Binder design against a Chloroflexota diphosphokinase

The target was 2-amino-4-hydroxy-6-hydroxymethyldihydropteridine diphosphokinase from Chloroflexota.

Target sequence: MELMAVSSKVFVGVGSNLGDKSENIRLAINEIKKNSLLLKASGIYESFPLGFSTQPNFLNSVCELTTDLDPWGFLRRLMFIEESFGRTRTFVNAPREIDLDILLWGSMRINQPGLVIPHPRMESRGFVLGPLLELDPAIIHPHSCRPLIEVYNSLGKFDKPVRINVKTSCLGEED

Starting minibinder sequence: SMTAEELRELAAALKAGVTPEELDRFIDVFIETGGDPEPIYELFKKYVGVEDDSEETIALFRYFYQNLQEAVAARLQ

Folding the sequences together gives this model.
């Protein structure tokens, strides 16, 4: 008999602004599940459109999960999933079928080239904080020690996303 | 609450209902401010006759702003 290992909770940001955006998010979450135990997924959130931008709006979601992979192994898995959606790094802010980010890994702090946890820009990103706080409104940022709900509430009204009513089929959940 | 599709349809109807003078004002404010949503939102609230910042008002404004972006892009071509 093995003792059940306690794994840190991992939060992953999932975004898309090209093609069938909500379907891309659903398919990416299904790919993530192949190497992890999905605990929860947030609804779909739409960011406020930006000024003169001609890029399509992003849709975003957040997953809460556990995995047996270490952070570098998991990052490589996420990069593989992004590549399977045809990700190309041709220029800054190019439209992306899927974008996957490690946001948090328990209370861990990592600051290495190519891997920074907590995600270095998460505290300024309403499209991260909104769906994240749907999953766990009590999260405290492990570096700044700020309750993320307070960080989110400090954002301007147009820096916060809106949860939209779309059909999502993640693990057969109705949401 | 309204779905995203219902909000898009209402925002399209609102934009279609603006007079040419009102549309020019929205476009002028958009261009003058670099698309800053705050002054455009204040003008929007006056146009629709609301004084609140409810989630529904802000959500409706998001789609109106998108329609305005298209009008601005067309004007600047």

All structures and binding effects here were estimated by modeling, and none was tested experimentally.

In round 1, with Tyr41Glu, Ala59Glu and Tyr65Met introduced, the binder's predicted affinity fell. In the starting design, Tyr41 on helix 3 lay against target Lys157 and Phe158. On helix 4, Ala59 grazed target Val162, while Tyr65 met Phe48 and Pro49 and hydrogen-bonded to the Gly51 backbone. The variant could not be placed reliably. Losing aromatic surface may have mattered, but no single swap could be blamed, and the starting design remained the current lead.

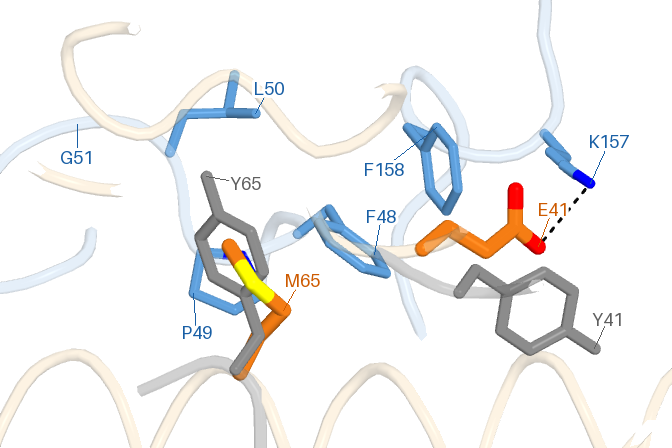
Tyr65Met and Tyr41Glu near target Phe48, Pro49, Gly51, Lys157 and Phe158, with old side chains gray, new ones orange and target residues blue. The close-ups each come from a single predicted structure, whose polar contacts are dashed; the description keeps to bonds found in a majority of the models.

Round 2 gave mutant Leu76Arg, and predicted binding was enhanced. Both side chains, at the end of helix 4, rested on target Phe52, but arginine's flat, positive tip may suit an aromatic ring better. Elsewhere, binder Arg62 gained a hydrogen bond to the target's Phe158 backbone, and Tyr63 reached target Phe48 as Pro37, Phe61 and Tyr65 left it. This became the current lead.

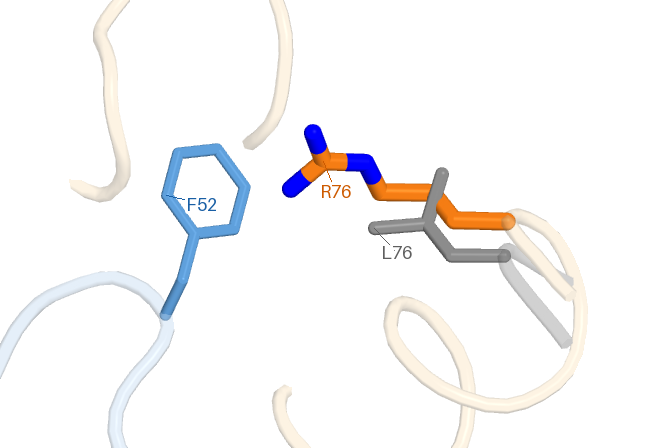
Leu76Arg beside target Phe52.

When Tyr41Asp was introduced in round 3, the modeled complex was about as tight as before. The aspartate kept tyrosine's contact with target Phe158 and formed a salt bridge to Lys157. However, binder Glu38 lost its own bridge to that lysine, and binder Lys45 came near its like charge. The changes probably canceled, and the swap was dropped.

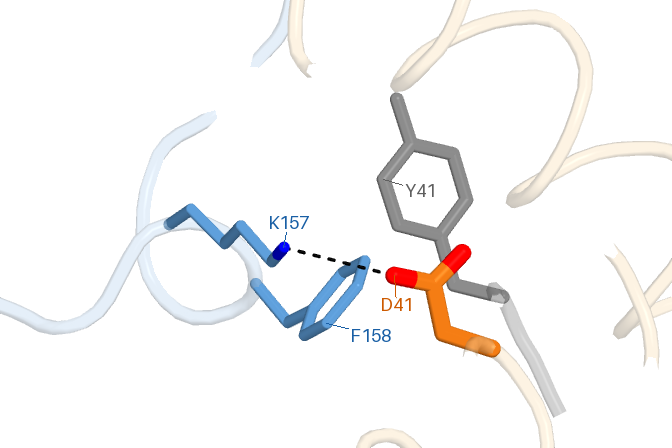
Tyr41Asp with target Lys157 and Phe158.

According to the prediction, the Thr33Ser variant of round 4 bound far worse than the current lead. Thr33, on helix 2, had no persistent target contact, yet removing its methyl group left no dependable binding arrangement. The contacts did not explain this, and threonine stayed.

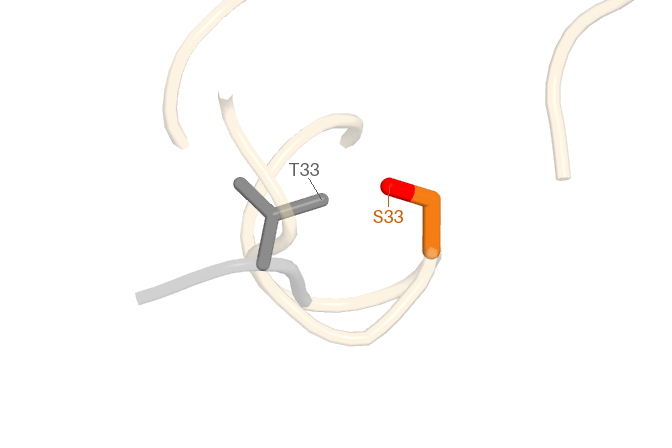
Thr33Ser laid onto the earlier design's pose, with no target residue near enough to draw.

In round 5, with Phe30Tyr, Pro37Glu and Arg62Met introduced, predicted affinity dropped sharply. Phe30 on helix 2 had covered target Gly51 and Phe52, and Pro37 on helix 3 had met Leu50 and Phe158. Arg62 on helix 4 had lain along target Phe48, Phe158 and Val162 while making backbone hydrogen bonds. The variant's position was uncertain, perhaps because polar groups had been added at greasy contacts. All three swaps were discarded.

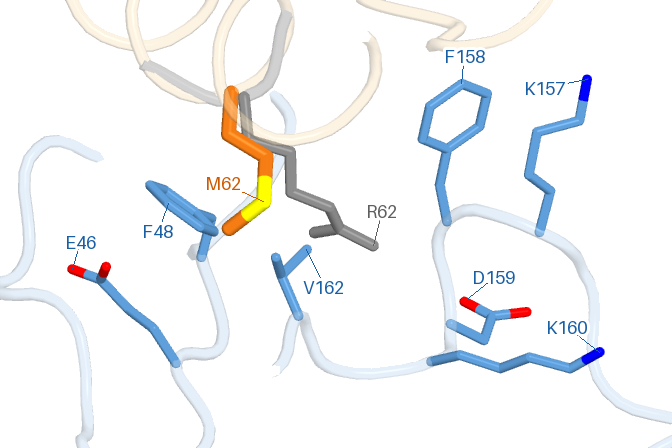
Arg62Met laid onto the earlier design's pose, near target Phe48, Phe158, Lys160 and Val162.

Round 6 gave mutant Ala4His, Phe30Asn, Tyr63Ala, and predicted binding was greatly diminished. Ala4 on helix 1 had only brushed target Ile164 and Asn165. The other swaps removed rings: Phe30 from target Gly51 and Phe52, and Tyr63, on helix 4, from Phe48 and its hydrogen-bond partner Glu46. Those losses plausibly explained why no convincing complex emerged, and the current lead stood.

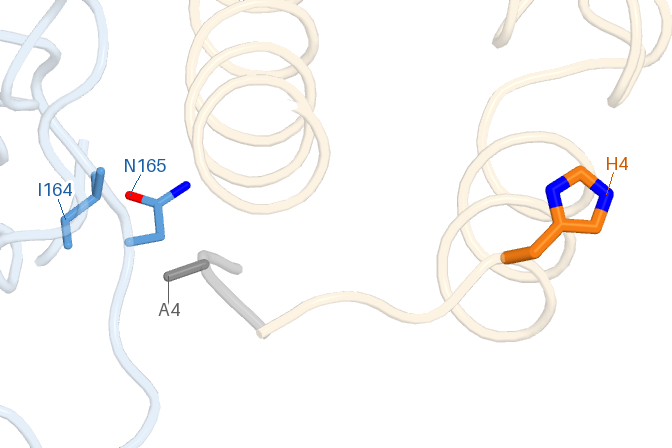
Ala4His laid onto the earlier design's pose, beside target Ile164 and Asn165.

When Arg76Glu was introduced in round 7, the modeled complex was weaker. Glutamate scarcely reached target Phe52, and binder Arg8 lost its salt bridge to target Glu46 amid other shifts. A shorter, negative side chain was presumably a poorer partner for the electron-rich ring face, so arginine was kept.

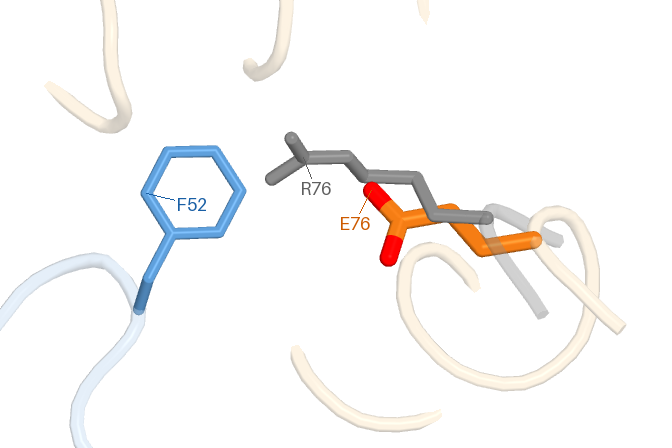
Arg76Glu beside target Phe52.

According to the prediction, the Ala4Leu, Gly35Ala, Phe61Leu variant of round 8 bound much worse than the current lead. Ala4 had skimmed target Ile164 and Asn165, loop residue Gly35 had skimmed Gly51, and Phe61 on helix 4 had pressed against Phe158. No trustworthy placement was found. Crowding at the small residues or loss of the ring could have been responsible, and none of the swaps was retained.

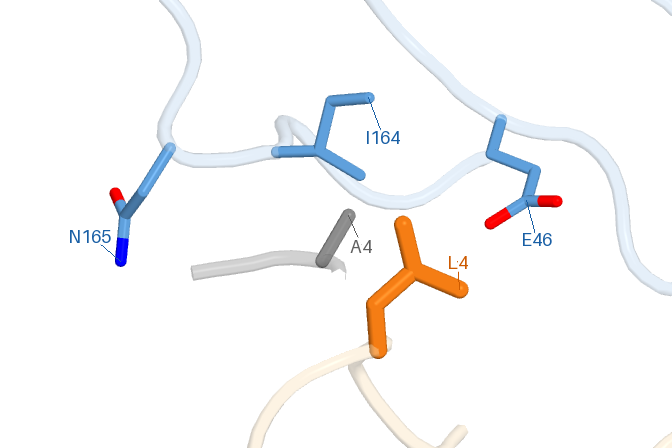
Ala4Leu near target Glu46, Ile164 and Asn165.

In round 9, with Glu38Asp, Arg62Leu and Ala73Leu introduced, predicted affinity rose substantially. Asp38 on helix 3 still touched target Phe158 but gave up the salt bridge to Lys157. Leu62 exchanged arginine's backbone hydrogen bonds for purely nonpolar packing against target Glu46, Phe48 and Val162. Leu73 on helix 4 reached target Phe52, where alanine had made no lasting contact. Added hydrophobic contact seemed to outweigh the polar losses, though the credit could not be divided. All three swaps entered the current lead.

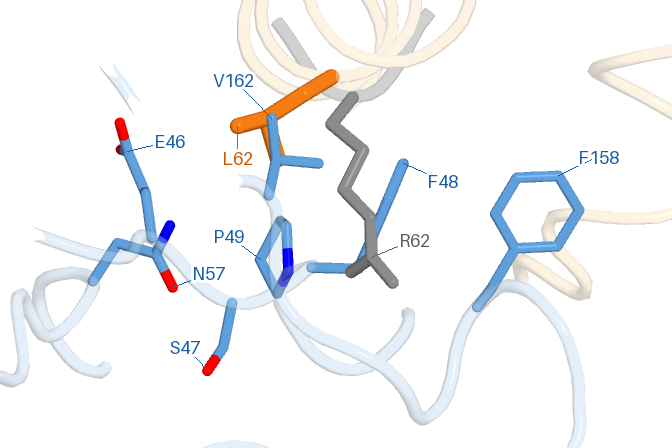
Arg62Leu among target Glu46, Phe48, Phe158 and Val162.

Round 10 gave mutant Glu9Ala, Tyr41Asp, Glu56Ala, and predicted binding was essentially preserved. Positions 9 and 56, on helices 1 and 4, engaged the target neither before nor after. Asp41 again touched target Phe158 and paired with Lys157, and again binder Lys45 came close to that lysine, possibly offsetting the benefit. The current lead was unchanged.

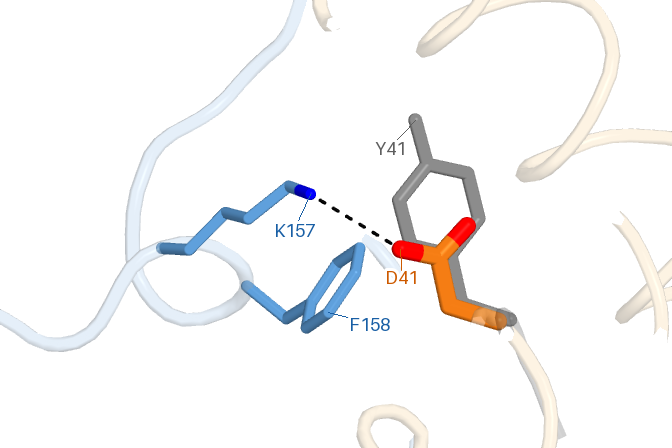
Tyr41Asp next to target Lys157 and Phe158.

When Val18Ala, Glu56Ala and Leu62Trp were introduced in round 11, the modeled complex was tighter. Neither loop position 18 nor position 56 made a sustained target contact. Trp62 kept leucine's hold on target Phe48 and Val162, let go of Glu46, and added Leu50 and Phe158. A broad ring spanning this hydrophobic patch was the likeliest cause, although it was never tried alone. The variant became the current lead.

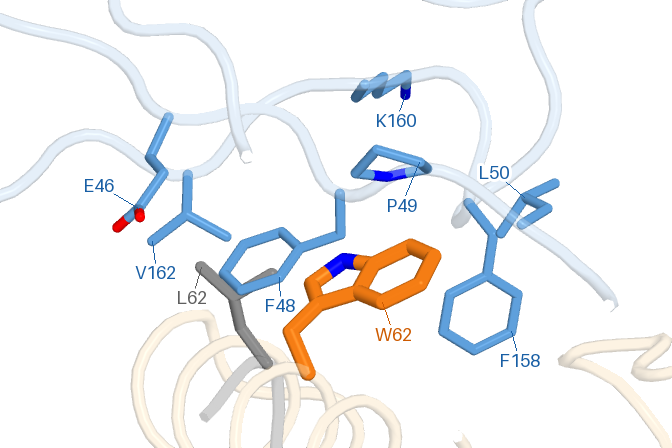
Leu62Trp among target Phe48, Leu50, Phe158 and Val162.

According to the prediction, the Ser1Asp, Tyr65Leu, Val72Glu variant of round 12 bound far worse than the current lead. At the binder's N terminus, Asp1 lost serine's hydrogen bond to target Asn165. Leu65 kept neither tyrosine's contact with target Leu50 nor its hydrogen bond to the Gly51 backbone. Glu72 on helix 4 still met target Phe52, but brought a negative charge where valine had been nonpolar. Each could have contributed, and all were dropped.

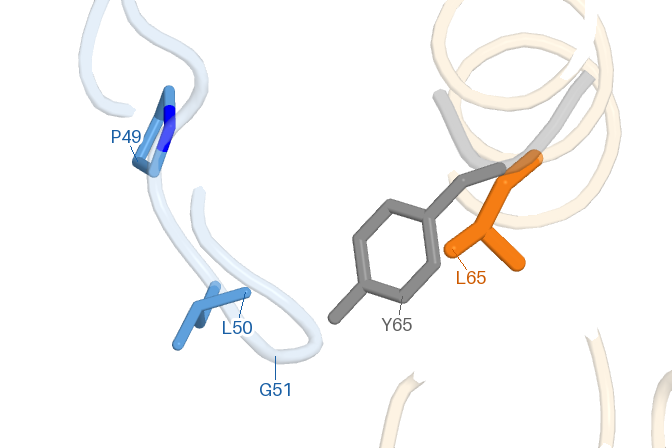
Tyr65Leu near target Pro49, Leu50 and Gly51.

In round 13, with Ile58Val, Gln66Ala and Leu73Ala introduced on helix 4, predicted affinity fell. Val58 still touched target Lys157. Ala66, however, lost glutamine's contact with target Phe48 and hydrogen bond to Asn57, and Ala73 fell short of Phe52. The Arg8 bridge to target Glu46 also disappeared. Shortening these side chains probably thinned the interface, and the longer ones stayed.

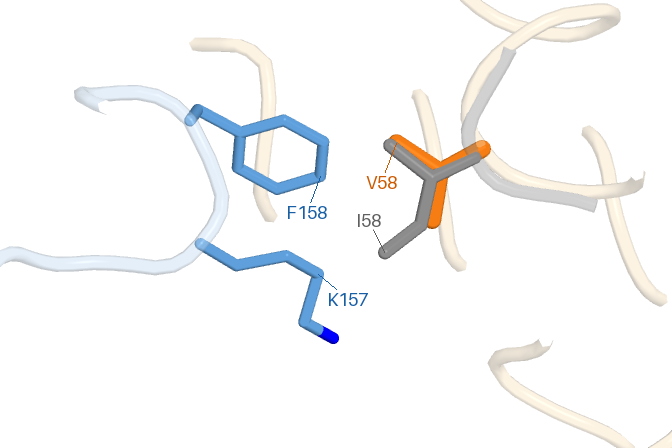
Ile58Val with target Lys157 and Phe158.

Round 14 gave mutant Tyr41Lys, and predicted binding was severely diminished. Tyrosine had rested on target Lys157 and Phe158, whereas lysine merely brushed Asp159 and the binder sat differently. Since aspartate had been tolerated here, repulsion from target Lys157 was a reasonable inference. Tyrosine was retained.

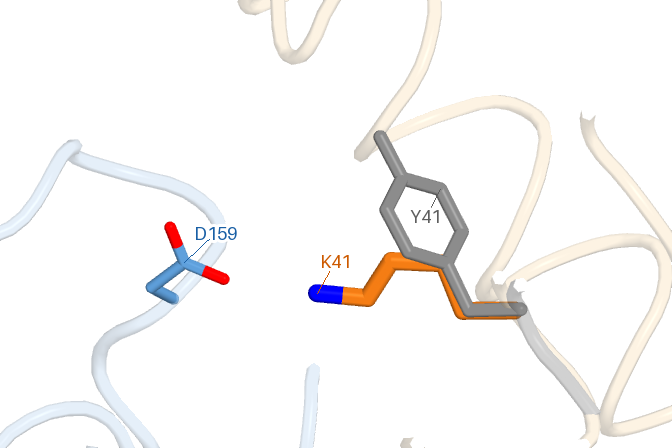
Tyr41Lys near target Asp159, with the old binder laid onto the new pose.

When Gly34Met was introduced in round 15, the modeled complex was about equally tight. The loop glycine had lightly touched target Gly51 and Phe52, and methionine settled against Phe52. That ring already had several binder partners, so another perhaps added little. The swap was not kept.

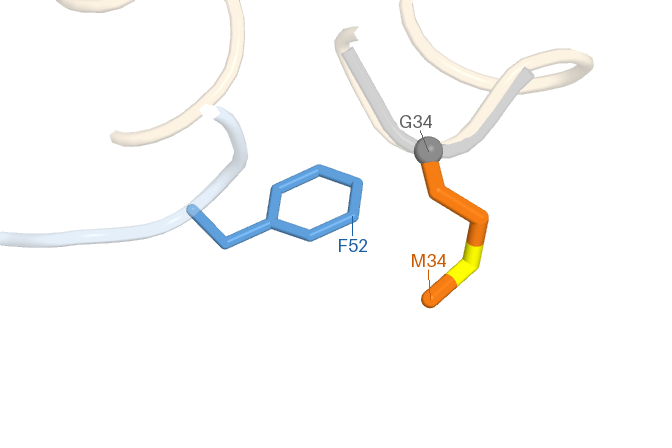
Gly34Met beside target Phe52.

The best design overall came from round 11 and carried Val18Ala, Glu38Asp, Glu56Ala, Arg62Trp, Ala73Leu and Leu76Arg. It had a confidently modeled interface and was predicted to bind far better than the starting design.

Final sequence: SMTAEELRELAAALKAGATPEELDRFIDVFIETGGDPDPIYELFKKYVGVEDDSEATIALFWYFYQNLQEAVLARRQ

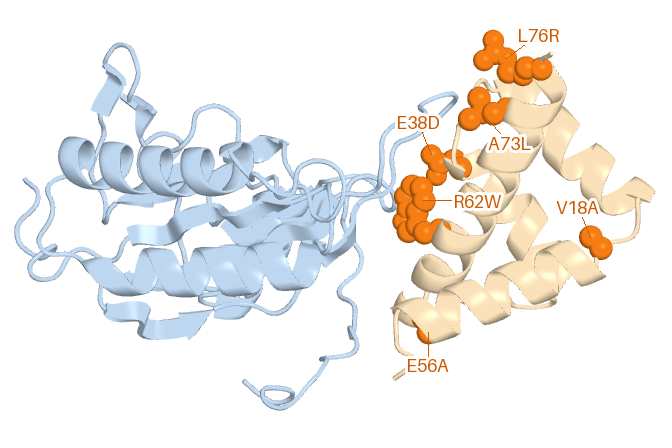
The whole final complex, with the target pale blue, the binder pale orange and side chains that differ from the start as orange spheres.

Taken together, the predictions favored covering the target's hydrophobic loop residues, chiefly with helix 4. They favored a large nonpolar side chain at binder position 62, ideally tryptophan, against target Phe48, Leu50, Phe158 and Val162, with Pro37 and Phe61 also meeting Phe158. Around target Phe52, they favored nonpolar Phe30, Val72 and Leu73, together with arginine at 76. Polar anchors came from binder Arg8 and Tyr63 to target Glu46, Tyr65 and Gln69 to the Gly51 backbone, Gln66 to Asn57, and Asp53 to Lys157. Position 41 accepted tyrosine or aspartate.

The clearest things to avoid were lysine at 41, glutamate at 76 and serine at 33. Replacing the rings at 30, 61, 63 or 65, or trimming 66 and 73 to alanine, was also predicted to weaken binding, though that evidence came only from combined swaps.